Researcher: A phenylalanine on a target loop stands out at this site. The target is a PQQ-like domain-containing protein from Mucilaginibacter, and the binder is a helical miniprotein of 64 residues.

Target: MKIHRFDIGTYSVEIDCAPPPYNPKSTGNANVYNALYFVESEYRHPSVYQISTFLSDNLLKRILIGAMGGATTVHENSFITEKDRLVICCSDTIFCLQTPDLSLLWKTKADDVTCFQIFKYQSDYIIHGEVEISRLSHNGDILWHQGGADIFTEEFKITDNYIYATDFGYRKYMFDFDGNNIS

Starting binder: MQLFQVESLYENLKDDMSEEQREEMERLLEEYEENGGLSEEDAERQREILREALEKFYEYFARR

Backbone model:
């Protein structure tokens, strides 16, 4: 079980990527969530994250997010904190949550399987997915997406000018930020 | 390959692995966590197991 805790402005945020099992039938459930943002209603989600906000150690809001595709964990490049929002990879989906109230601003399926990393670029986001690399607008619209001959498991690096990726078969790719393959 | 990618790939592909392969992948994941990486030999073995499982999963990626 891995818990990440950090600050956004005057509030603390906590992400638990292996929360206790949720039981919707419990009438005495003291851990009732303020919201559940699941992309699927009937099937078990490979990744479920509990996200909580605090002011001076007092709980403000607590939610669950869940998505389909490949299971993921939370790490330093799987989310972005901004002044008033948390933007986080969860399986195949990017969730954008307003902070501190954790209301859902948008969610976008950004890969067929798994979103590994997210990076800020200007007002937008670059998504390192297993199958595709994509750029999402500030509002969660897919501006472009590009796949390769294999999954993007090896080196992935963003420089000032280009995005470099290497796939599982060691093929190398270079894209500009407008989504043009310039390899 | 970074630990978060190996973890994700293993979780997705473990049903396409033999019992021996799953045991070996779990040992390799444990080593990666303890040591911050794998030896070249162990990393190569990890890739062999993942590549074999991916071949069984391959129709998923045929769409490009």
């Amino acid at each position: 079980m891995k818990i990440h805790r950090f600050d956004i402005g005057t509030y603390s945020v906590e992400i638990d990527c292996a929360p206790p099992p949720y039981n919707p039938k419990s009438t005495g459930n003291a851990n009732v969530y303020n919201a559940l943002y699941f992309v699927e209603s009937e099937y078990r989600h490979p990744s479920v994250y509990q996200i909580s906000t605090f002011l001076s150690d007092n709980l403000l809001k607590r939610i669950l997010i869940g998505a389909m595709g490949g299971a993921t964990t939370v790490h330093e490049n799987s989310f972005i904190t901004e002044k008033d929002r948390l933007v986080i990879c969860c399986s195949d989906t990017i969730f954008c949550l307003q902070t501190p109230d954790l209301s859902l601003l948008w969610k976008t399926k950004a890969d067929d399987v798994t979103c590994f990393q997210i990076f800020k670029y200007q007002s937008d986001y670059i998504i390192h997915g297993e199958v595709e690399i994509s750029r999402l607008s500030h509002n969660g619209d897919i501006l472009w997406h590009q796949g390769g001959a294999d999954i993007f498991t090896e080196e992935f690096k963003i420089t000032d000018n280009y995005i470099y990726a290497t796939d599982f078969g060691y093929r190398k790719y270079m894209f500009d930020f407008d989504g043009n393959n310039i390899s | 390959m970074q630990l978060f990618q190996v973890e994700s790939l293993y979780e997705n592909l473990k049903d396409d692995m033999s019992e021996e392969q799953r045991e070996e992948m779990e040992r390799l994941l444990e080593e990666y966590e303890e040591n911050g990486g794998l030896s070249e030999e162990d990393a190569e073995r990890q890739r062999e197991i993942l590549r074999e499982a991916l071949e069984k999963f391959y129709e998923y990626f045929a769409r490009r």

Modeller: That is the target's Phe168, which the binder meets with its N-terminus and third helix. All structures here are computer models, and all binding effects are predictions from them.

Researcher: What happens when the binder changes glutamine 5 to histidine, serine 8 to phenylalanine, phenylalanine 61 to tyrosine and arginine 64 to asparagine?

Modeller: The calculation strongly disfavors this mutant, and no reliable complex emerges. In helix 1, Gln5 originally hydrogen-bonds to the target backbone at Phe152 and Thr153, and Ser8 to that of Ala71. Rings may crowd these spots.

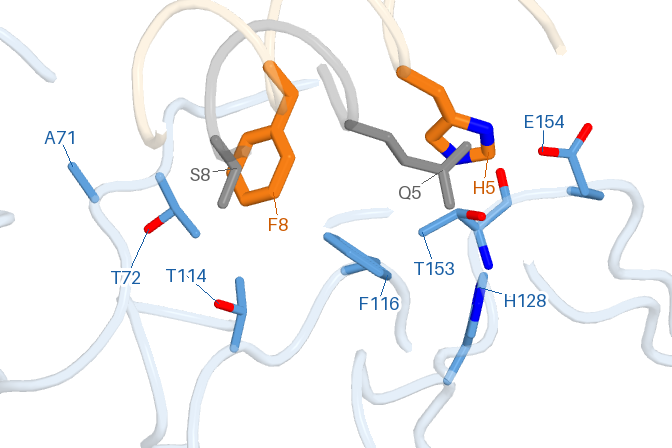
Glutamine 5 to histidine and serine 8 to phenylalanine near Phe116 and Ala71, with old side chains gray, new ones orange and target residues blue. Dashes in these pictures mark polar contacts in a single prediction; the text goes by what most predictions agree on, which may be fewer bonds.

Researcher: And glutamine 2 to threonine, phenylalanine 4 to histidine, leucine 9 to phenylalanine and tyrosine 60 to phenylalanine?

Modeller: The predicted effect is strongly negative. Phe4 lies against the target's His75, Phe116 and Gln117, whereas His4 keeps only His75, adding a hydrogen bond. Phe9 gains packing, but perhaps too little to offset the lost hydrophobic cover.

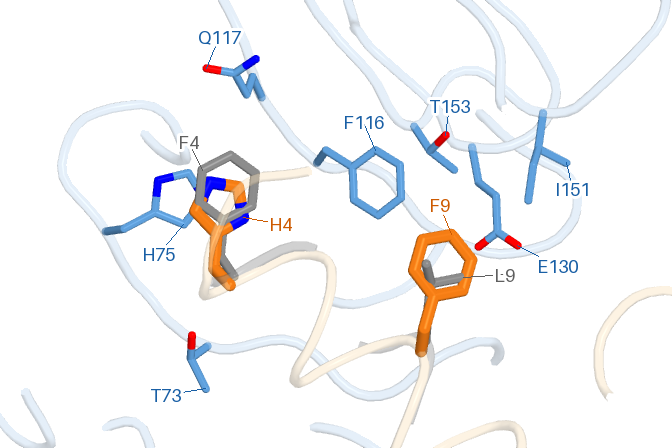
Phenylalanine 4 to histidine and leucine 9 to phenylalanine, with target His75, Phe116 and Ile151.

Researcher: What about serine 8 to alanine, tyrosine 60 to tryptophan, phenylalanine 61 to glutamate and arginine 64 to glutamine?

Modeller: The predicted effect is about neutral, so the start remains the working design. Ala8 only grazes the target, suggesting that serine's hydrogen bond is dispensable. The other positions make no lasting contact.

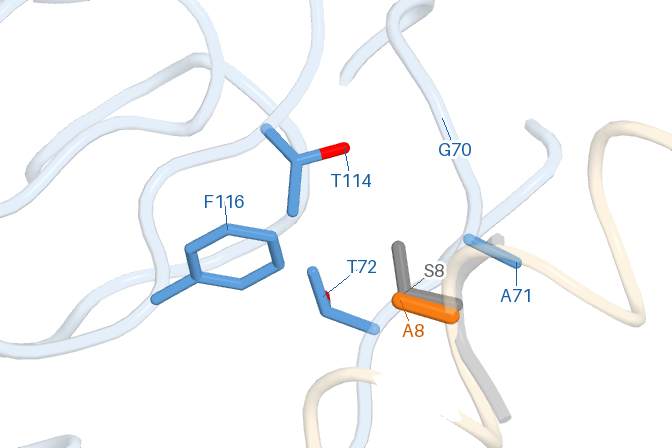
Serine 8 to alanine, with target Ala71, Thr114 and Phe116.

Researcher: Phenylalanine 4 to leucine, serine 8 to valine, arginine 47 to glutamine and arginine 51 to asparagine?

Modeller: Heavily disfavored by the calculation, with no dependable placement. These helix 3 arginines form salt bridges, Arg47 with the target's Glu154 and Arg51 with its Asp150. Shorter, neutral side chains cannot supply those.

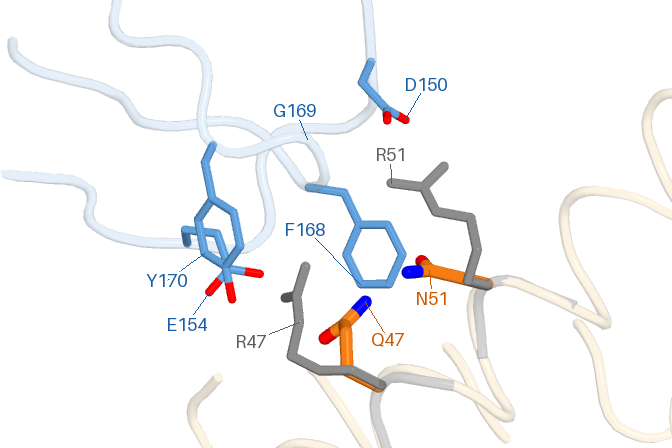
Arginine 47 to glutamine and arginine 51 to asparagine, overlaid on the earlier pose beside target Asp150, Glu154 and Phe168.

Researcher: How about glutamine 5 to lysine, glutamate 7 to serine, arginine 47 to methionine and leucine 54 to phenylalanine?

Modeller: The predicted effect is sharply negative, and the binding mode uncertain. Methionine cannot reproduce Arg47's hydrogen bonds to the target's Tyr170 and Phe168 backbone. Lys5 would also put a charge by the target's hydrophobic Phe116.

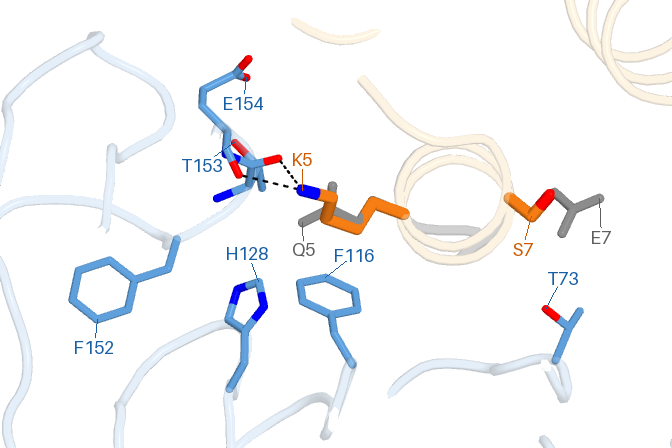
Glutamine 5 to lysine and glutamate 7 to serine, with target Thr73, Phe116 and Thr153.

Researcher: Glutamate 7 to leucine, serine 8 to lysine, asparagine 12 to threonine and phenylalanine 61 to arginine?

Modeller: The calculation strongly disfavors them and cannot place the binder reliably. Ser8 and Asn12 sit against the target's Gly70–Ala71 loop, where a long lysine may lack room.

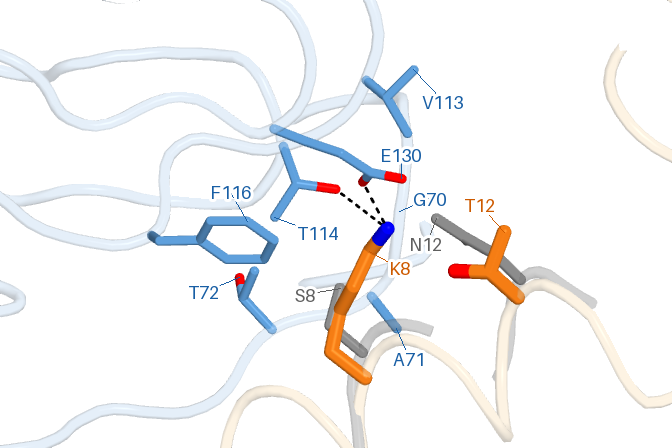
Serine 8 to lysine and asparagine 12 to threonine, with target Gly70 and Ala71.

Researcher: What of phenylalanine 4 to serine, arginine 47 to isoleucine, tyrosine 60 to phenylalanine and phenylalanine 61 to tyrosine?

Modeller: A large negative effect is predicted, without a trustworthy complex. Removing both the Phe4 ring and Arg47's polar tip probably loosens helices 1 and 3 together.

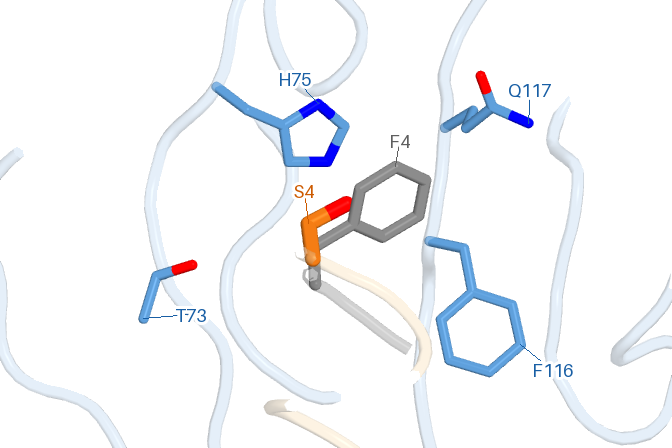
Phenylalanine 4 to serine, with target His75, Phe116 and Gln117.

Researcher: And glutamine 5 to threonine, leucine 9 to tyrosine, asparagine 12 to methionine and arginine 47 to isoleucine?

Modeller: This mutant is heavily disfavored by the calculation, and its position is unresolved. Phe4 remains, but Arg47's hydrogen bonding is removed, and Thr5 may be too short to fill glutamine's place.

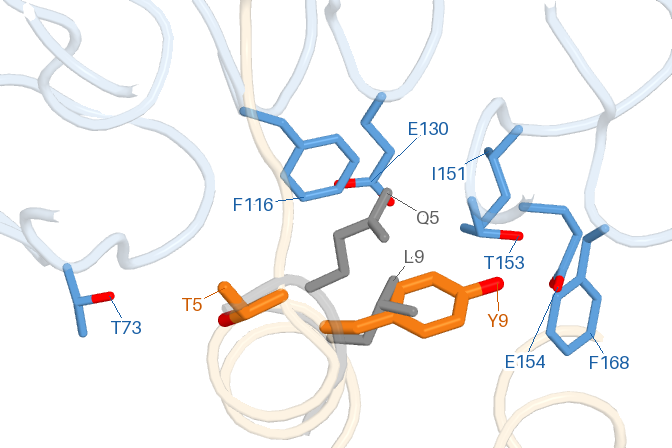
Glutamine 5 to threonine and leucine 9 to tyrosine, overlaid on the earlier pose beside target Phe116, Glu130 and Thr153.

Researcher: Glutamine 5 to isoleucine, serine 8 to alanine, asparagine 35 to glutamate and phenylalanine 61 to lysine?

Modeller: The predicted effect is positive, and all four replacements enter the working design. Ile5 gives up glutamine's hydrogen bonds but still rests on the target's Phe116 and Thr153, plausibly a good setting for a nonpolar side chain. The binder's Met1 now reaches the target's Glu154, while Glu35 and Lys61 make no stable contact. No single replacement can be credited.

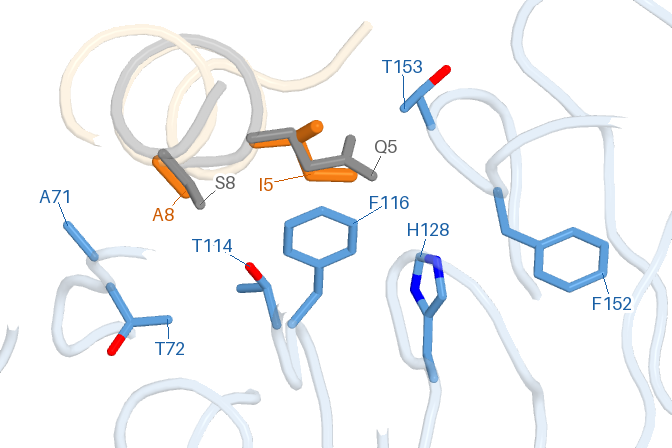
Glutamine 5 to isoleucine and serine 8 to alanine, with target Ala71, Phe116 and Thr153.

Researcher: From there, phenylalanine 4 to methionine, glutamate 7 to leucine, glutamate 11 to arginine and arginine 63 to tyrosine?

Modeller: The calculation disfavors this mutant. Met4 keeps the target's His75 and Gln117 but misses Phe116. Arg11 adds a hydrogen bond to the target's Thr72 backbone, apparently not enough to compensate.

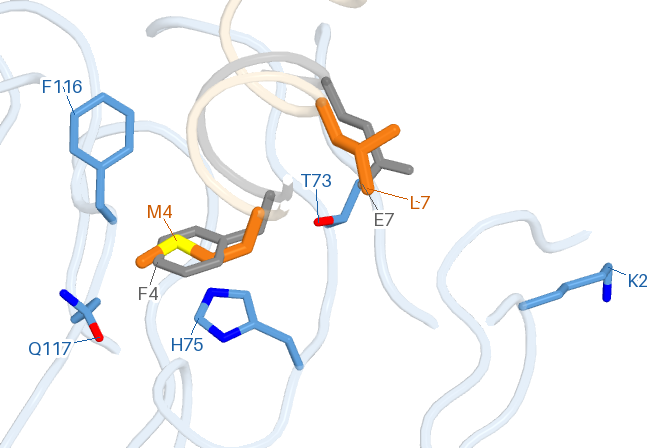
Phenylalanine 4 to methionine and glutamate 7 to leucine, with target Thr73, His75 and Gln117.

Researcher: Phenylalanine 4 to valine, isoleucine 5 to valine, asparagine 12 to glutamate and arginine 47 to proline?

Modeller: Strongly negative in the prediction, with no credible binding mode. The valines offer less surface for packing, and proline both removes Arg47's bonding groups and may distort helix 3.

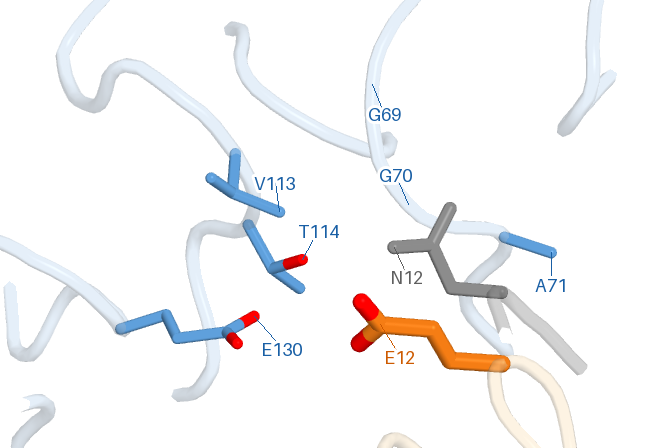
Asparagine 12 to glutamate, with target Gly70, Ala71 and Glu130.

Researcher: What about glutamate 34 to alanine, leucine 50 to phenylalanine, glutamate 59 to alanine and tyrosine 60 to tryptophan?

Modeller: The calculation strongly favors this mutant, which becomes the working design. Only Phe50 holds a contact, setting a ring against the target's Phe168 where leucine lay. Elsewhere, the binder's Tyr58 gains the target's Val131, and Lys61 meets its Val113 and forms a salt bridge with Asp112. Helix 3 may have settled differently, though the contacts don't reveal which replacement is responsible.

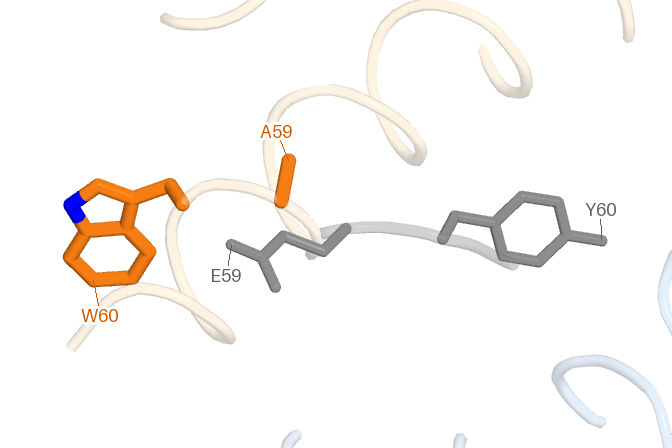
Tyrosine 60 to tryptophan and glutamate 59 to alanine, with the old binder overlaid on the new pose and no target residue near enough to draw.

Researcher: Then methionine 1 to leucine, phenylalanine 4 to alanine, isoleucine 5 to valine and tyrosine 58 to tryptophan?

Modeller: The predicted effect is very negative, and the placement unreliable. Helix 1 loses hydrophobic bulk. Tyr58 nestles against the target's Val113, Val131 and Ile151 and hydrogen-bonds to Glu130, a fit that the larger tryptophan may not match.

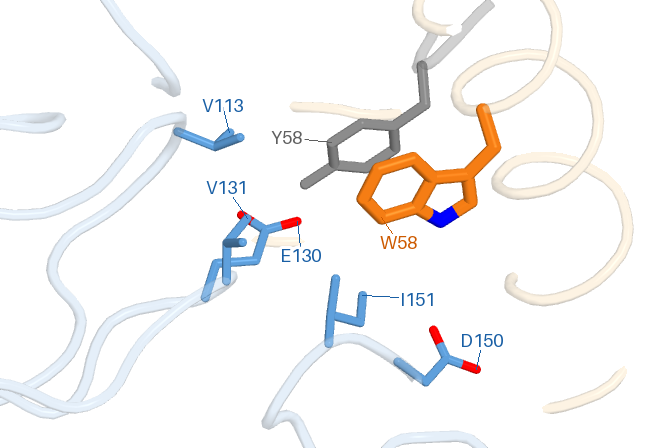
Tyrosine 58 to tryptophan, with target Val113, Glu130, Val131 and Ile151.

Researcher: Phenylalanine 4 to tryptophan, alanine 8 to leucine, arginine 47 to phenylalanine and arginine 51 to phenylalanine?

Modeller: These are heavily disfavored by the calculation. Trp4 trades the target's His75 for Phe116, and Leu8 adds its Thr72. Both new phenylalanines touch the target's Phe168, but Arg47's hydrogen bonds and Tyr170 contact vanish, so packing alone seems insufficient there.

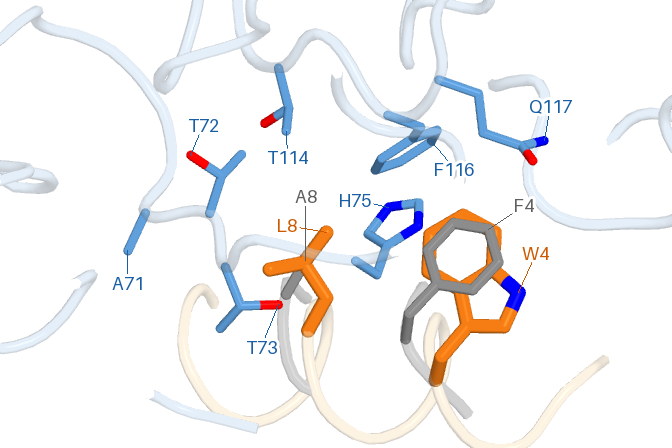
Phenylalanine 4 to tryptophan and alanine 8 to leucine, with target Thr72, His75 and Phe116.

Researcher: And alanine 8 to glutamine, leucine 9 to glutamate, glutamate 11 to aspartate and arginine 47 to lysine?

Modeller: The predicted effect is negative. Gln8 hydrogen-bonds to the target's Thr73, and Lys47 pairs with its Glu154 but loses the hydrogen bond to Tyr170. Glu9 sits near the target's Glu130, a likely repulsion, and the binder's Met1 and Tyr58 shed some packing.

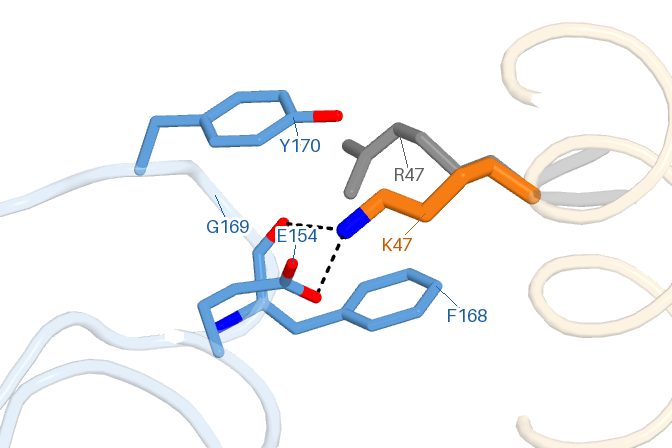
Arginine 47 to lysine, with target Glu154, Phe168 and Tyr170.

Researcher: Phenylalanine 4 to alanine, leucine 9 to isoleucine, tyrosine 58 to phenylalanine and lysine 61 to phenylalanine?

Modeller: The calculation strongly disfavors the combination. Ala4 loses the target's Gln117, though Ile9 picks up its Phe116. Neither Phe58 nor Phe61 stays on the target, suggesting that the hydroxyl and positive charge help hold this end of helix 3.

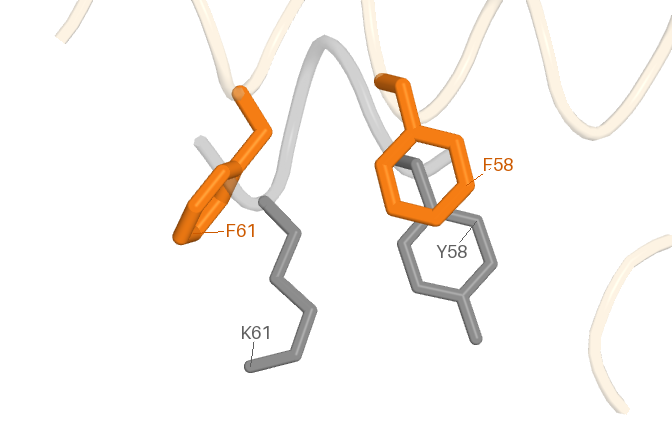
Tyrosine 58 to phenylalanine and lysine 61 to phenylalanine, with the old binder overlaid on the new pose and no target residue near enough to draw.

Researcher: Which design comes out best overall?

Modeller: The working design with Ile5, Ala8, Ala34, Glu35, Phe50, Ala59, Trp60 and Lys61. The calculation strongly favors it over the start and models its interface with confidence.

Final binder: MQLFIVEALYENLKDDMSEEQREEMERLLEEYEAEGGLSEEDAERQREIFREALEKFYAWKARR

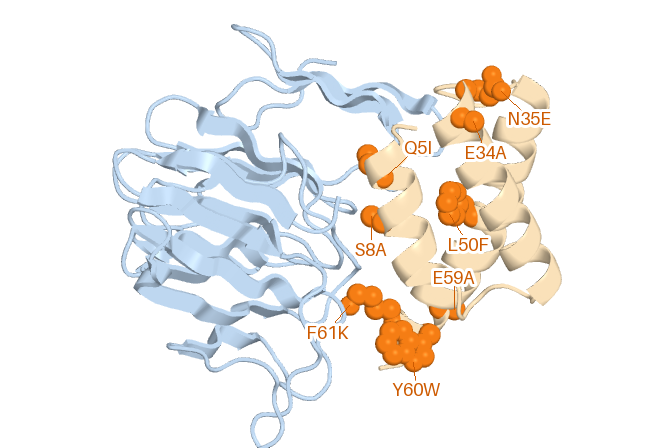
The final complex, with the target pale blue, the binder pale orange and side chains that differ from the start as orange spheres.

Researcher: So what does this target want from a binder?

Modeller: The replacements come in groups, so individual preferences are inferences. On helix 1, the predictions favor Phe4 against the target's His75 and Gln117, nonpolar Ile5 on its Phe116 and Thr153, and a small residue at position 8.

Around the target's Phe168, they favor packing from Met1, Phe50, Arg51 and Leu54, with Arg47 hydrogen-bonding to that backbone and to Tyr170. Farther along helix 3, they favor Phe57 and Tyr58 on the target's hydrophobic patch around Val113, the Tyr58 hydroxyl toward its Glu130, and a positive Lys61 beside its Asp112.

They weigh against replacing Phe4 or Arg47, enlarging position 8, placing an acid at position 9, and stripping the polar groups from positions 58 and 61.